User: What surface does this nanobody cover on its target, a Streptomyces KANL3/Tex30 alpha/beta hydrolase-like domain-containing protein?

Target: MIAGGRSAGARVACRTAGELGAAAVLALSFPLHPPGKPEKSRADELLGAGVPTLVVQGGNDPFGRPAEFPADGAYELVEIPFGDHSFAVPKRADIGQDEAVKRITDAVARWAGMLGA

Starting nanobody: EVQLVESGGGLVKPGGSLRLSCAASGFTFSTFSMAWFRQAPGKEREFVSAIQFLGYTNYVDSVKGRFTISRDNAKNSLYLQMNSLRAEDTAVYYCAARSWVRPGYDSYQYWGQGTLVTVSS

Backbone model:
Amino acid sequence: MIAGGRSAGARVACRTAGELGAAAVLALSFPLHPPGKPEKSRADELLGAGVPTLVVQGGNDPFGRPAEFPADGAYELVEIPFGDHSFAVPKRADIGQDEAVKRITDAVARWAGMLGA
Amino acid sequence: EVQLVESGGGLVKPGGSLRLSCAASGFTFSTFSMAWFRQAPGKEREFVSAIQFLGYTNYVDSVKGRFTISRDNAKNSLYLQMNSLRAEDTAVYYCAARSWVRPGYDSYQYWGQGTLVTVSS
């Protein structure tokens, strides 16, 4: 079983994975910190999940850009270029909204296939 | 039977460049996250850079903009391009591998023997 969530739900999934007996966590748009307050980090919740974890994070997410995440943490991260906290991409982005969604689903499928192996 | 073998170290002047390679065998390379660590004389081993199996890269702040990690899954090889080298980059550089599905997924399971990089005028 994979526990998962988006935003606040991703935090809940990380905090509860052990108690639920989850095999892995899927964290969509993990809210690493409140916008503008990087010192209020929630990285300990992500690192403390205790199971294999995938973070899918928008490149322009004001709750934490991919580069802000711990460099040597026990999780996988996939960046959705130009994506905001809801994975919306600007119309001027190098990728369109359909491509952003495809990258999310492809990353999750590849990651989940690894867990089944 | 897992092996990680580093190469490409040597003596280089400040401002110079080196490219390190790590040849991997004995495991399915494409499904592992790979990293470089370094250890200077008398110091603890420190993280330098990682490239995850899905391709995301991370760097310690002191090497950002100067070092570039890459991998070639077809060749089972990990690379570190080191530019604008400084005396403080002098260390033994180690290749390391981590899997998502094994016990100890929060630590690197496999390590190379290291390659020495000396940056000296």
């Amino acid at each position: 079983m994979i526990a998962g969530g988006r935003s606040a739900g991703a935090r809940v999934a990380c905090r509860t994975a052990g108690e639920l007996g989850a095999a892995a966590v899927l964290a969509l748009s993990f809210p690493l910190h409140p916008p503008g307050k990087p010192e209020k980090s929630r990285a300990d919740e992500l690192l403390g999940a205790g199971v294999p974890t995938l973070v899918v994070q928008g490149g322009n997410d004001p709750f934490g850009r991919p580069a802000e995440f711990p460099a040597d943490g026990a999780y996988e991260l996939v960046e959705i270029p130009f994506g905001d906290h809801s994975f919306a991409v600007p119309k001027r982005a190098d990728i369109g909204q359909d491509e952003a969604v495809k990258r999310i689903t492809d990353a999750v499928a590849r990651w989940a296939g690894m867990l089944g192996a | 039977e897992v092996q990680l073998v580093e190469s490409g170290g040597g003596l280089v002047k400040p401002g110079g460049s080196l490219r390190l390679s790590c040849a991997a065998s004995g495991f399915t390379f494409s499904t592992f996250s790979m990293a470089w660590f370094r250890q200077a004389p008398g110091k603890e081993r420190e993280f330098v850079s990682a490239i995850q199996f899905l391709g995301y890269t991370n760097y310690v702040d002191s090497v950002k903009g100067r070092f570039t990690i890459s991998r070639d899954n077809a060749k089972n090889s990990l690379y570190l391009q080191m530019n604008s080298l400084r005396a403080e980059d002098t260390a033994v550089y180690y290749c390391a591998a981590r899997s998502w599905v094994r016990p100890g997924y929060d630590s690197y399971q496999y390590w190379g023997q290291g390659t020495l990089v000396t940056v000296s005028s």

Model: It covers the target strand around Glu76, nearby loops and parts of two helices. Binder Ser33 and Trp100 hydrogen bond to that glutamate, while binder Gln52, Tyr56, Asn58, Arg98 and Tyr105 bond to the target's backbone. Numbering is sequential along each chain, with no antibody scheme. All structures and binding effects here are computed, and none is experimentally tested.

User: Taking this as our template, would changing binder proline 103 to valine improve it?

Model: Yes, a large predicted improvement, making this design the template. The CDR3 proline has no stable contact, whereas valine rests against target Gly50, Val51 and Pro52. The pose shifts: binder Tyr105 loses its backbone bonds to that loop, binder Leu54 reaches target Trp111, and binder Arg98 gains a salt bridge to target Glu76 and a bond to the Tyr75 backbone. The benefit may reflect both nonpolar packing and repositioning.

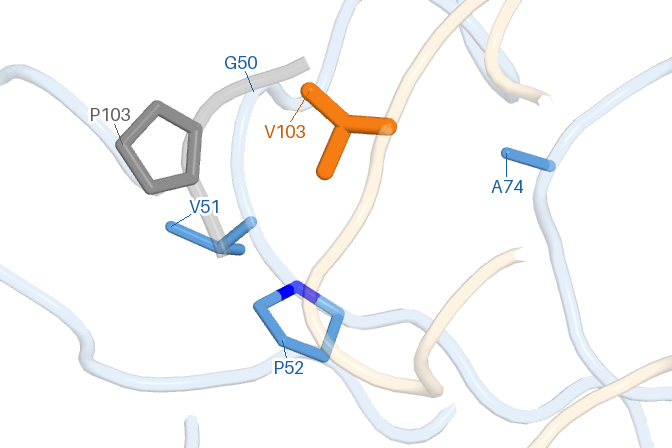
Proline 103 to valine, with the old binder overlaid on the new pose, the old side chain gray, the new orange, and target Gly50, Val51, Pro52 and Ala74 blue. Each close-up shows one of several predicted models, with close polar atoms joined by dashes; the description keeps to bonds found in a majority of the models.

User: If we change tryptophan 100 to phenylalanine and valine 101 to lysine, does binding suffer?

Model: No, predicted binding improves, and both substitutions enter the template. The smaller ring leaves target Pro52 for Glu76 and Trp111, keeping Met114 and Leu115. Lysine's long chain lies against target Pro52, which valine only grazes. These CDR3 neighbors may share the surface better, though neither can be credited alone.

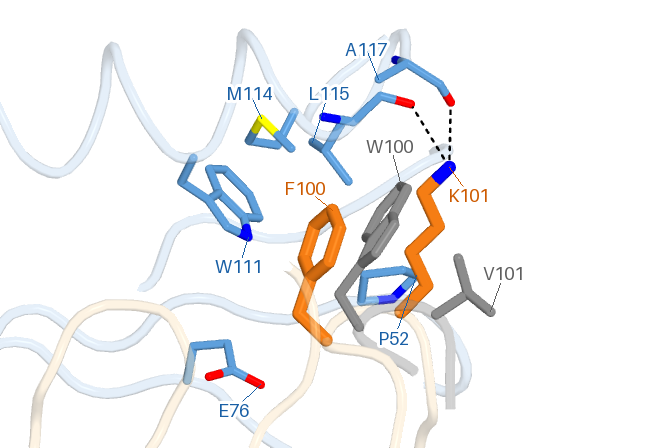
Tryptophan 100 to phenylalanine and valine 101 to lysine, beside target Pro52, Glu76, Trp111, Met114 and Leu115.

User: Is phenylalanine 100 to isoleucine, with glycine 104 to valine, a gain or a loss?

Model: A predicted loss, so the template stays. Isoleucine misses target Trp111, and valine lacks glycine's backbone hydrogen bond with target Ala74. Binder Lys101 and Tyr105 also lose contacts. Shorter reach, a less flexible loop or both could be responsible.

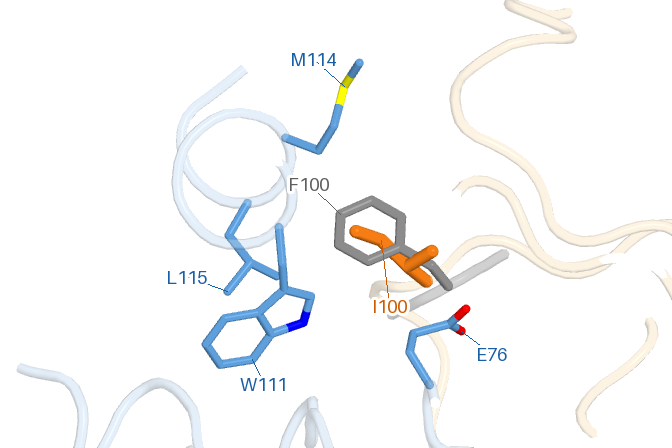
Phenylalanine 100 to isoleucine, beside target Glu76, Trp111, Met114 and Leu115.

User: Would arginine 98 to alanine improve on the template?

Model: No, it is a large predicted setback. This CDR3 arginine touches target Ala74, bonds to the Tyr75 backbone and pairs with negatively charged Glu76. Alanine keeps none of this, presumably because it lacks the length and charged tip.

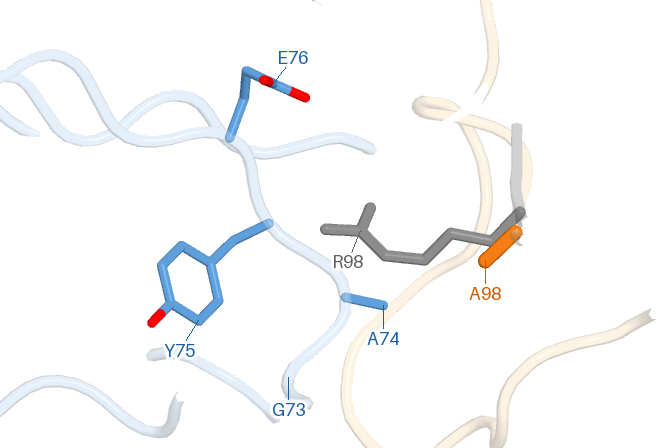
Arginine 98 to alanine, beside target Gly73, Ala74, Tyr75 and Glu76.

User: Would binding suffer with tyrosine 56 to isoleucine?

Model: Yes, modeled binding suffers badly. The CDR2 tyrosine lies against target Pro66 and Leu77 and hydrogen bonds to the Pro66 backbone. Isoleucine touches target Val78 instead, and binder Asn58 loses its bond to target Ala71. Nonpolar bulk apparently cannot replace a ring with a hydroxyl.

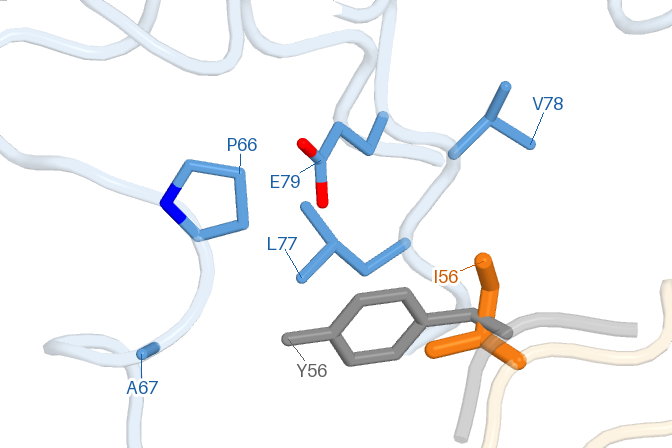
Tyrosine 56 to isoleucine, beside target Pro66, Leu77 and Val78.

User: Does lysine 101 to alanine count as a gain or a loss?

Model: A loss, by the prediction. Alanine scarcely reaches target Pro52, binder Phe53 and Phe100 both leave target Trp111, and binder Asn58 loses its hydrogen bond. Lysine has no salt bridge here, so its length may matter more than its charge.

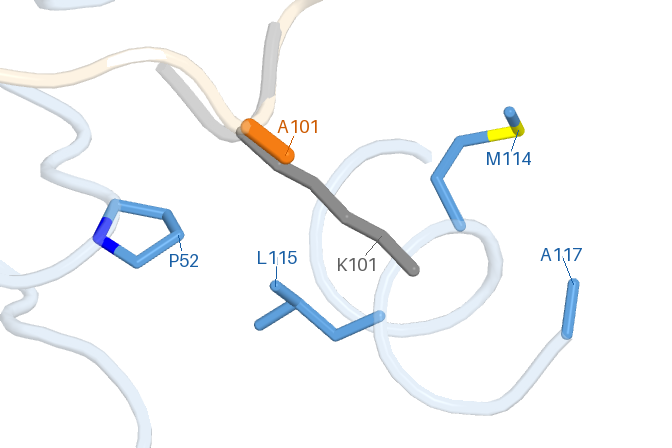
Lysine 101 to alanine, beside target Pro52, Met114 and Leu115.

User: Would a design with phenylalanine 53 to valine and glycine 104 to isoleucine be an improvement?

Model: No, a computed setback. In CDR2, valine gives up target Trp111 but bonds through its backbone to Glu76. Isoleucine loses glycine's bond to target Ala74, and binder Arg98 loses its hydrogen bond and salt bridge. A branched residue may again disturb CDR3, but the two substitutions are not separated.

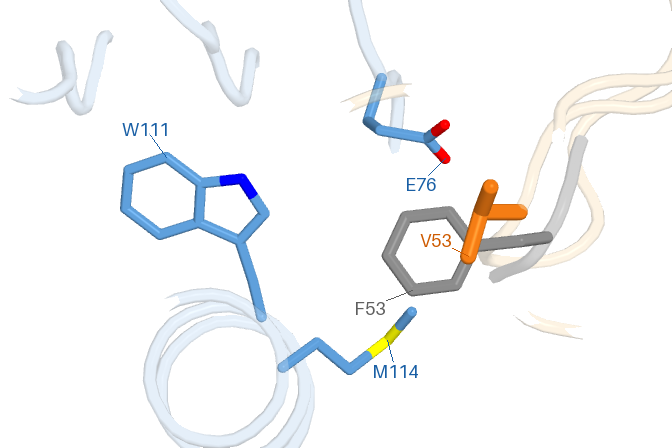
Phenylalanine 53 to valine, beside target Glu76, Trp111 and Met114.

User: If we change glutamine 52 to threonine, does binding suffer?

Model: Yes, it is expected to weaken. The CDR2 glutamine bonds to the backbone of target Tyr75 and Leu77. Threonine bonds to target Glu76 instead, while binder Ser33 and Arg98 each lose a hydrogen bond. Glutamine's longer reach and amide, both donor and acceptor, probably suit this exposed backbone better.

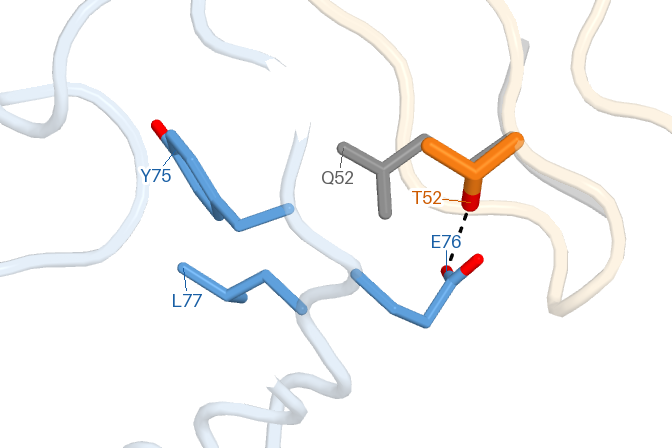
Glutamine 52 to threonine, beside target Tyr75, Glu76 and Leu77.

User: Is arginine 98 to isoleucine a gain or a loss?

Model: A large predicted loss. Isoleucine makes no lasting contact, and binder framework residue Phe47 leaves target Asp72. Binder Arg102 takes over the interactions with target Ala74, Tyr75 and Glu76, so the contacts alone do not explain the size of the drop.

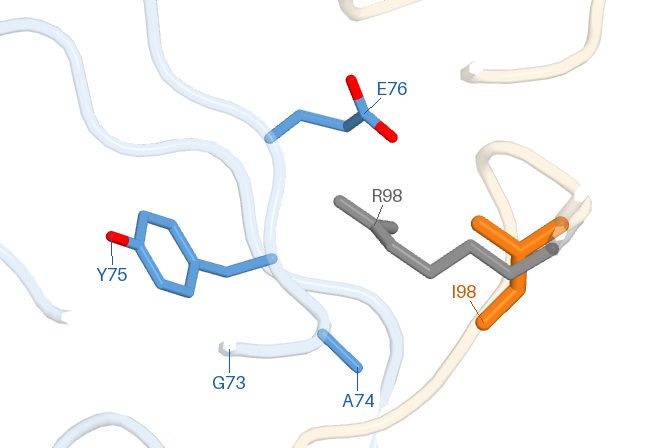
Arginine 98 to isoleucine, beside target Gly73, Ala74, Tyr75 and Glu76.

User: Would phenylalanine 53 to valine, with tyrosine 105 to proline, improve on the template?

Model: Yes, a predicted improvement, and this design becomes the template. Valine again trades target Trp111 for a hydrogen bond from its backbone to Glu76. In CDR3, proline gives up tyrosine's contacts with target Asp44 and Leu47, and binder Arg98 and Gly104 lose their bonds to the target backbone. With mostly lost contacts, the gain is hard to explain. Proline may stiffen the loop usefully, but neither substitution appears alone.

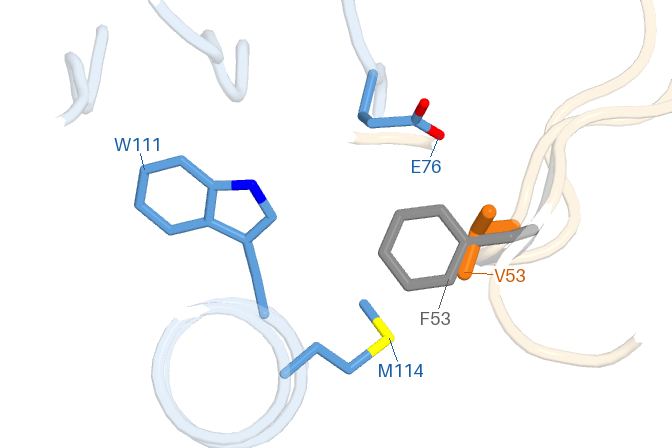
Phenylalanine 53 to valine, beside target Glu76, Trp111 and Met114.

User: Would asparagine 58 to serine hurt binding?

Model: No, modeled binding improves, and serine joins the template. Both residues at this CDR2 position touch target Ala71 and bond to its backbone. Elsewhere, binder Lys101 gains contact with target Leu115. The smaller serine may make the same bond more easily, though the local contacts show no difference.

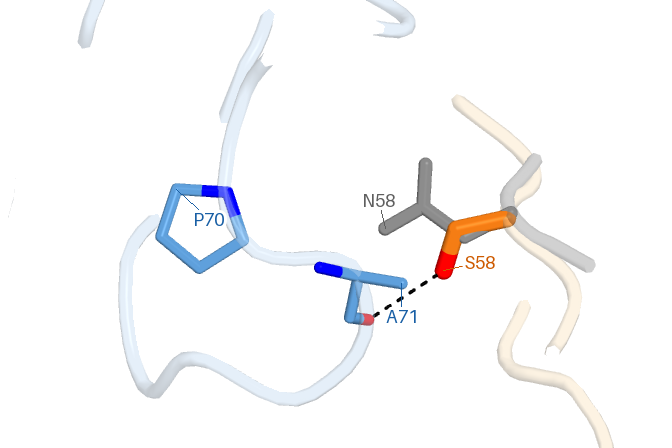
Asparagine 58 to serine, beside target Pro70 and Ala71.

User: In your view, is arginine 98 to tyrosine a gain or a loss?

Model: A large loss in the prediction. Tyrosine keeps neither the packing against target Ala74 nor the salt bridge to Glu76. Binder Arg102 and Tyr108 form new hydrogen bonds to target Gly73 and Asp72 respectively, apparently too little to make up for the arginine.

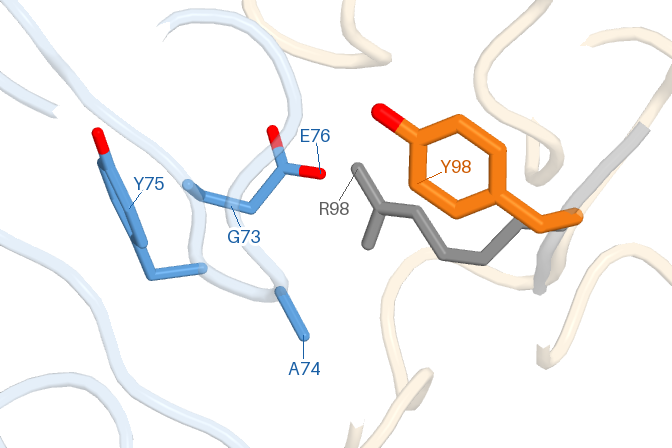
Arginine 98 to tyrosine, beside target Gly73, Ala74, Tyr75 and Glu76.

User: Would tyrosine 56 to glycine, with arginine 102 to asparagine, give a better design?

Model: No, a predicted setback. Glycine loses target Pro66 and only brushes Leu77, while either residue at binder position 102 just grazes target Ala74. Binder Arg98 also loses its salt bridge. The missing tyrosine is a plausible cause, though the other substitution may contribute.

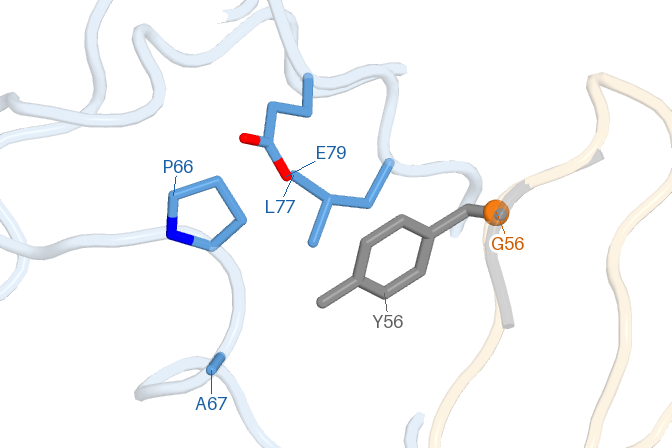
Tyrosine 56 to glycine, beside target Pro66, Ala67, Leu77 and Glu79.

User: If we change tyrosine 108 to histidine, does binding suffer?

Model: No, it is predicted to hold about steady, and the template keeps tyrosine. This CDR3 residue only skims target Asp72, and histidine has no stable contact. Around target Glu76, binder Ser33, Arg98 and Phe100 lose interactions while binder Val53 and Leu54 gain them, perhaps balancing out.

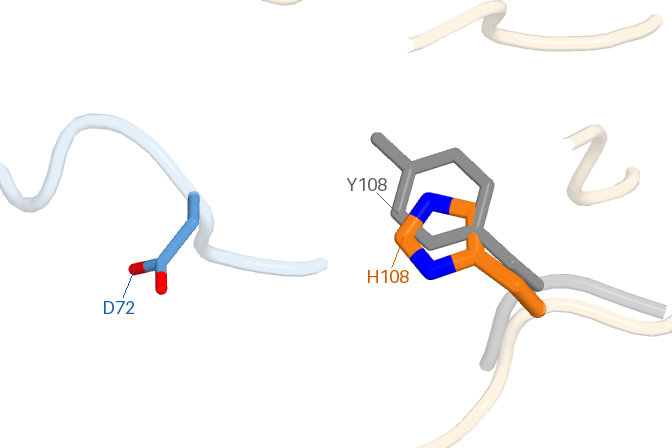
Tyrosine 108 to histidine, beside target Asp72.

User: Is arginine 98 to methionine, with phenylalanine 100 to histidine, a gain or a loss?

Model: A large computed loss. Methionine still touches target Ala74 but cannot form a salt bridge. The more polar histidine touches target Met114 and bonds to its backbone, abandoning Glu76, Trp111 and Leu115. Either substitution could account for much of the damage.

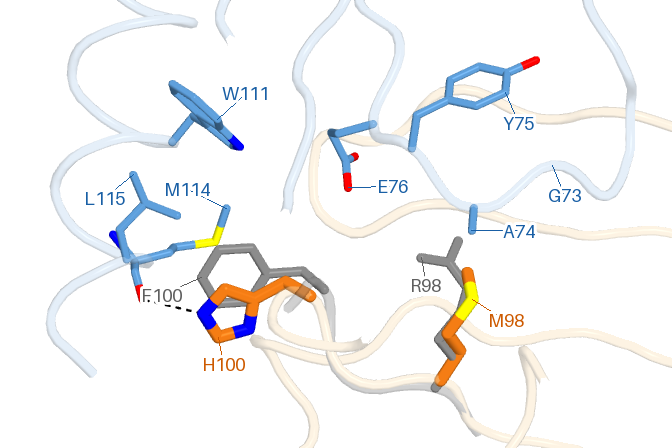
Arginine 98 to methionine and phenylalanine 100 to histidine, beside target Ala74, Glu76, Trp111, Met114 and Leu115.

User: Would phenylalanine 100 to arginine improve on the template?

Model: No, a large predicted setback. Like histidine, arginine bonds to the target Met114 backbone and loses phenylalanine's other partners. Binder Arg98 loses its salt bridge, and binder Lys101 leaves target Leu115. A charged group seems poorly suited to this mostly nonpolar patch.

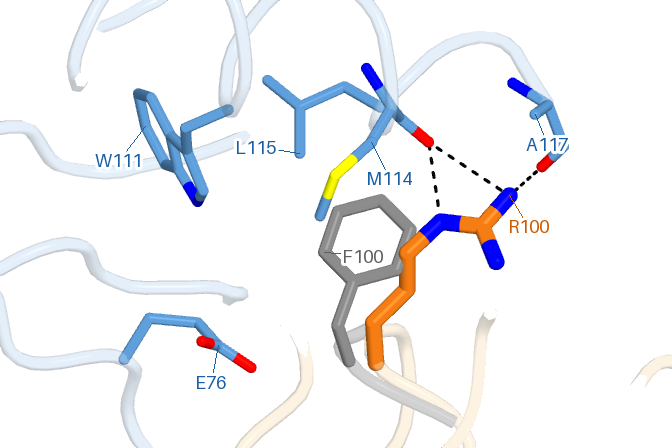
Phenylalanine 100 to arginine, beside target Glu76, Trp111, Met114 and Leu115.

User: Which design is best overall?

Model: The template that adds serine 58: EVQLVESGGGLVKPGGSLRLSCAASGFTFSTFSMAWFRQAPGKEREFVSAIQVLGYTSYVDSVKGRFTISRDNAKNSLYLQMNSLRAEDTAVYYCAARSFKRVGPDSYQYWGQGTLVTVSS

It carries phenylalanine 53 to valine, asparagine 58 to serine, tryptophan 100 to phenylalanine, valine 101 to lysine, proline 103 to valine and tyrosine 105 to proline. It is predicted to bind far better than the start, with a confidently modeled interface.

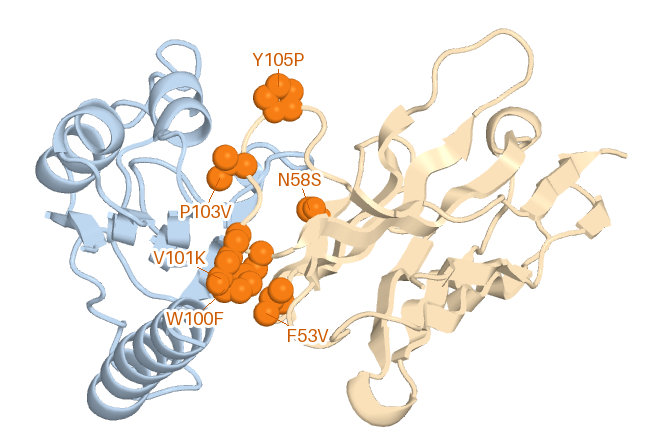
The final complex, with the target pale blue, the binder pale orange and side chains that differ from the start as orange spheres.

User: What does this target want from a binder?

Model: The predictions favor polar contacts around target Glu76, flanked by nonpolar packing. On the binder, that means arginine at 98 and serine at 33 for the glutamate, with glutamine at 52, tyrosine at 56 and serine at 58 for the target's backbone. They favor binder Val103 against the target's Gly50 to Pro52 loop, and binder Phe100 against target Trp111, Met114 and Leu115, with the long binder Lys101 alongside. Binder position 108 tolerates histidine.

They disfavor uncharged replacements for binder Arg98, removing the ring at 56, shortening 52 or 101, and putting arginine at 100. Isoleucine or histidine at 100 and branched residues at 104 also look best avoided, though that evidence comes only from paired substitutions.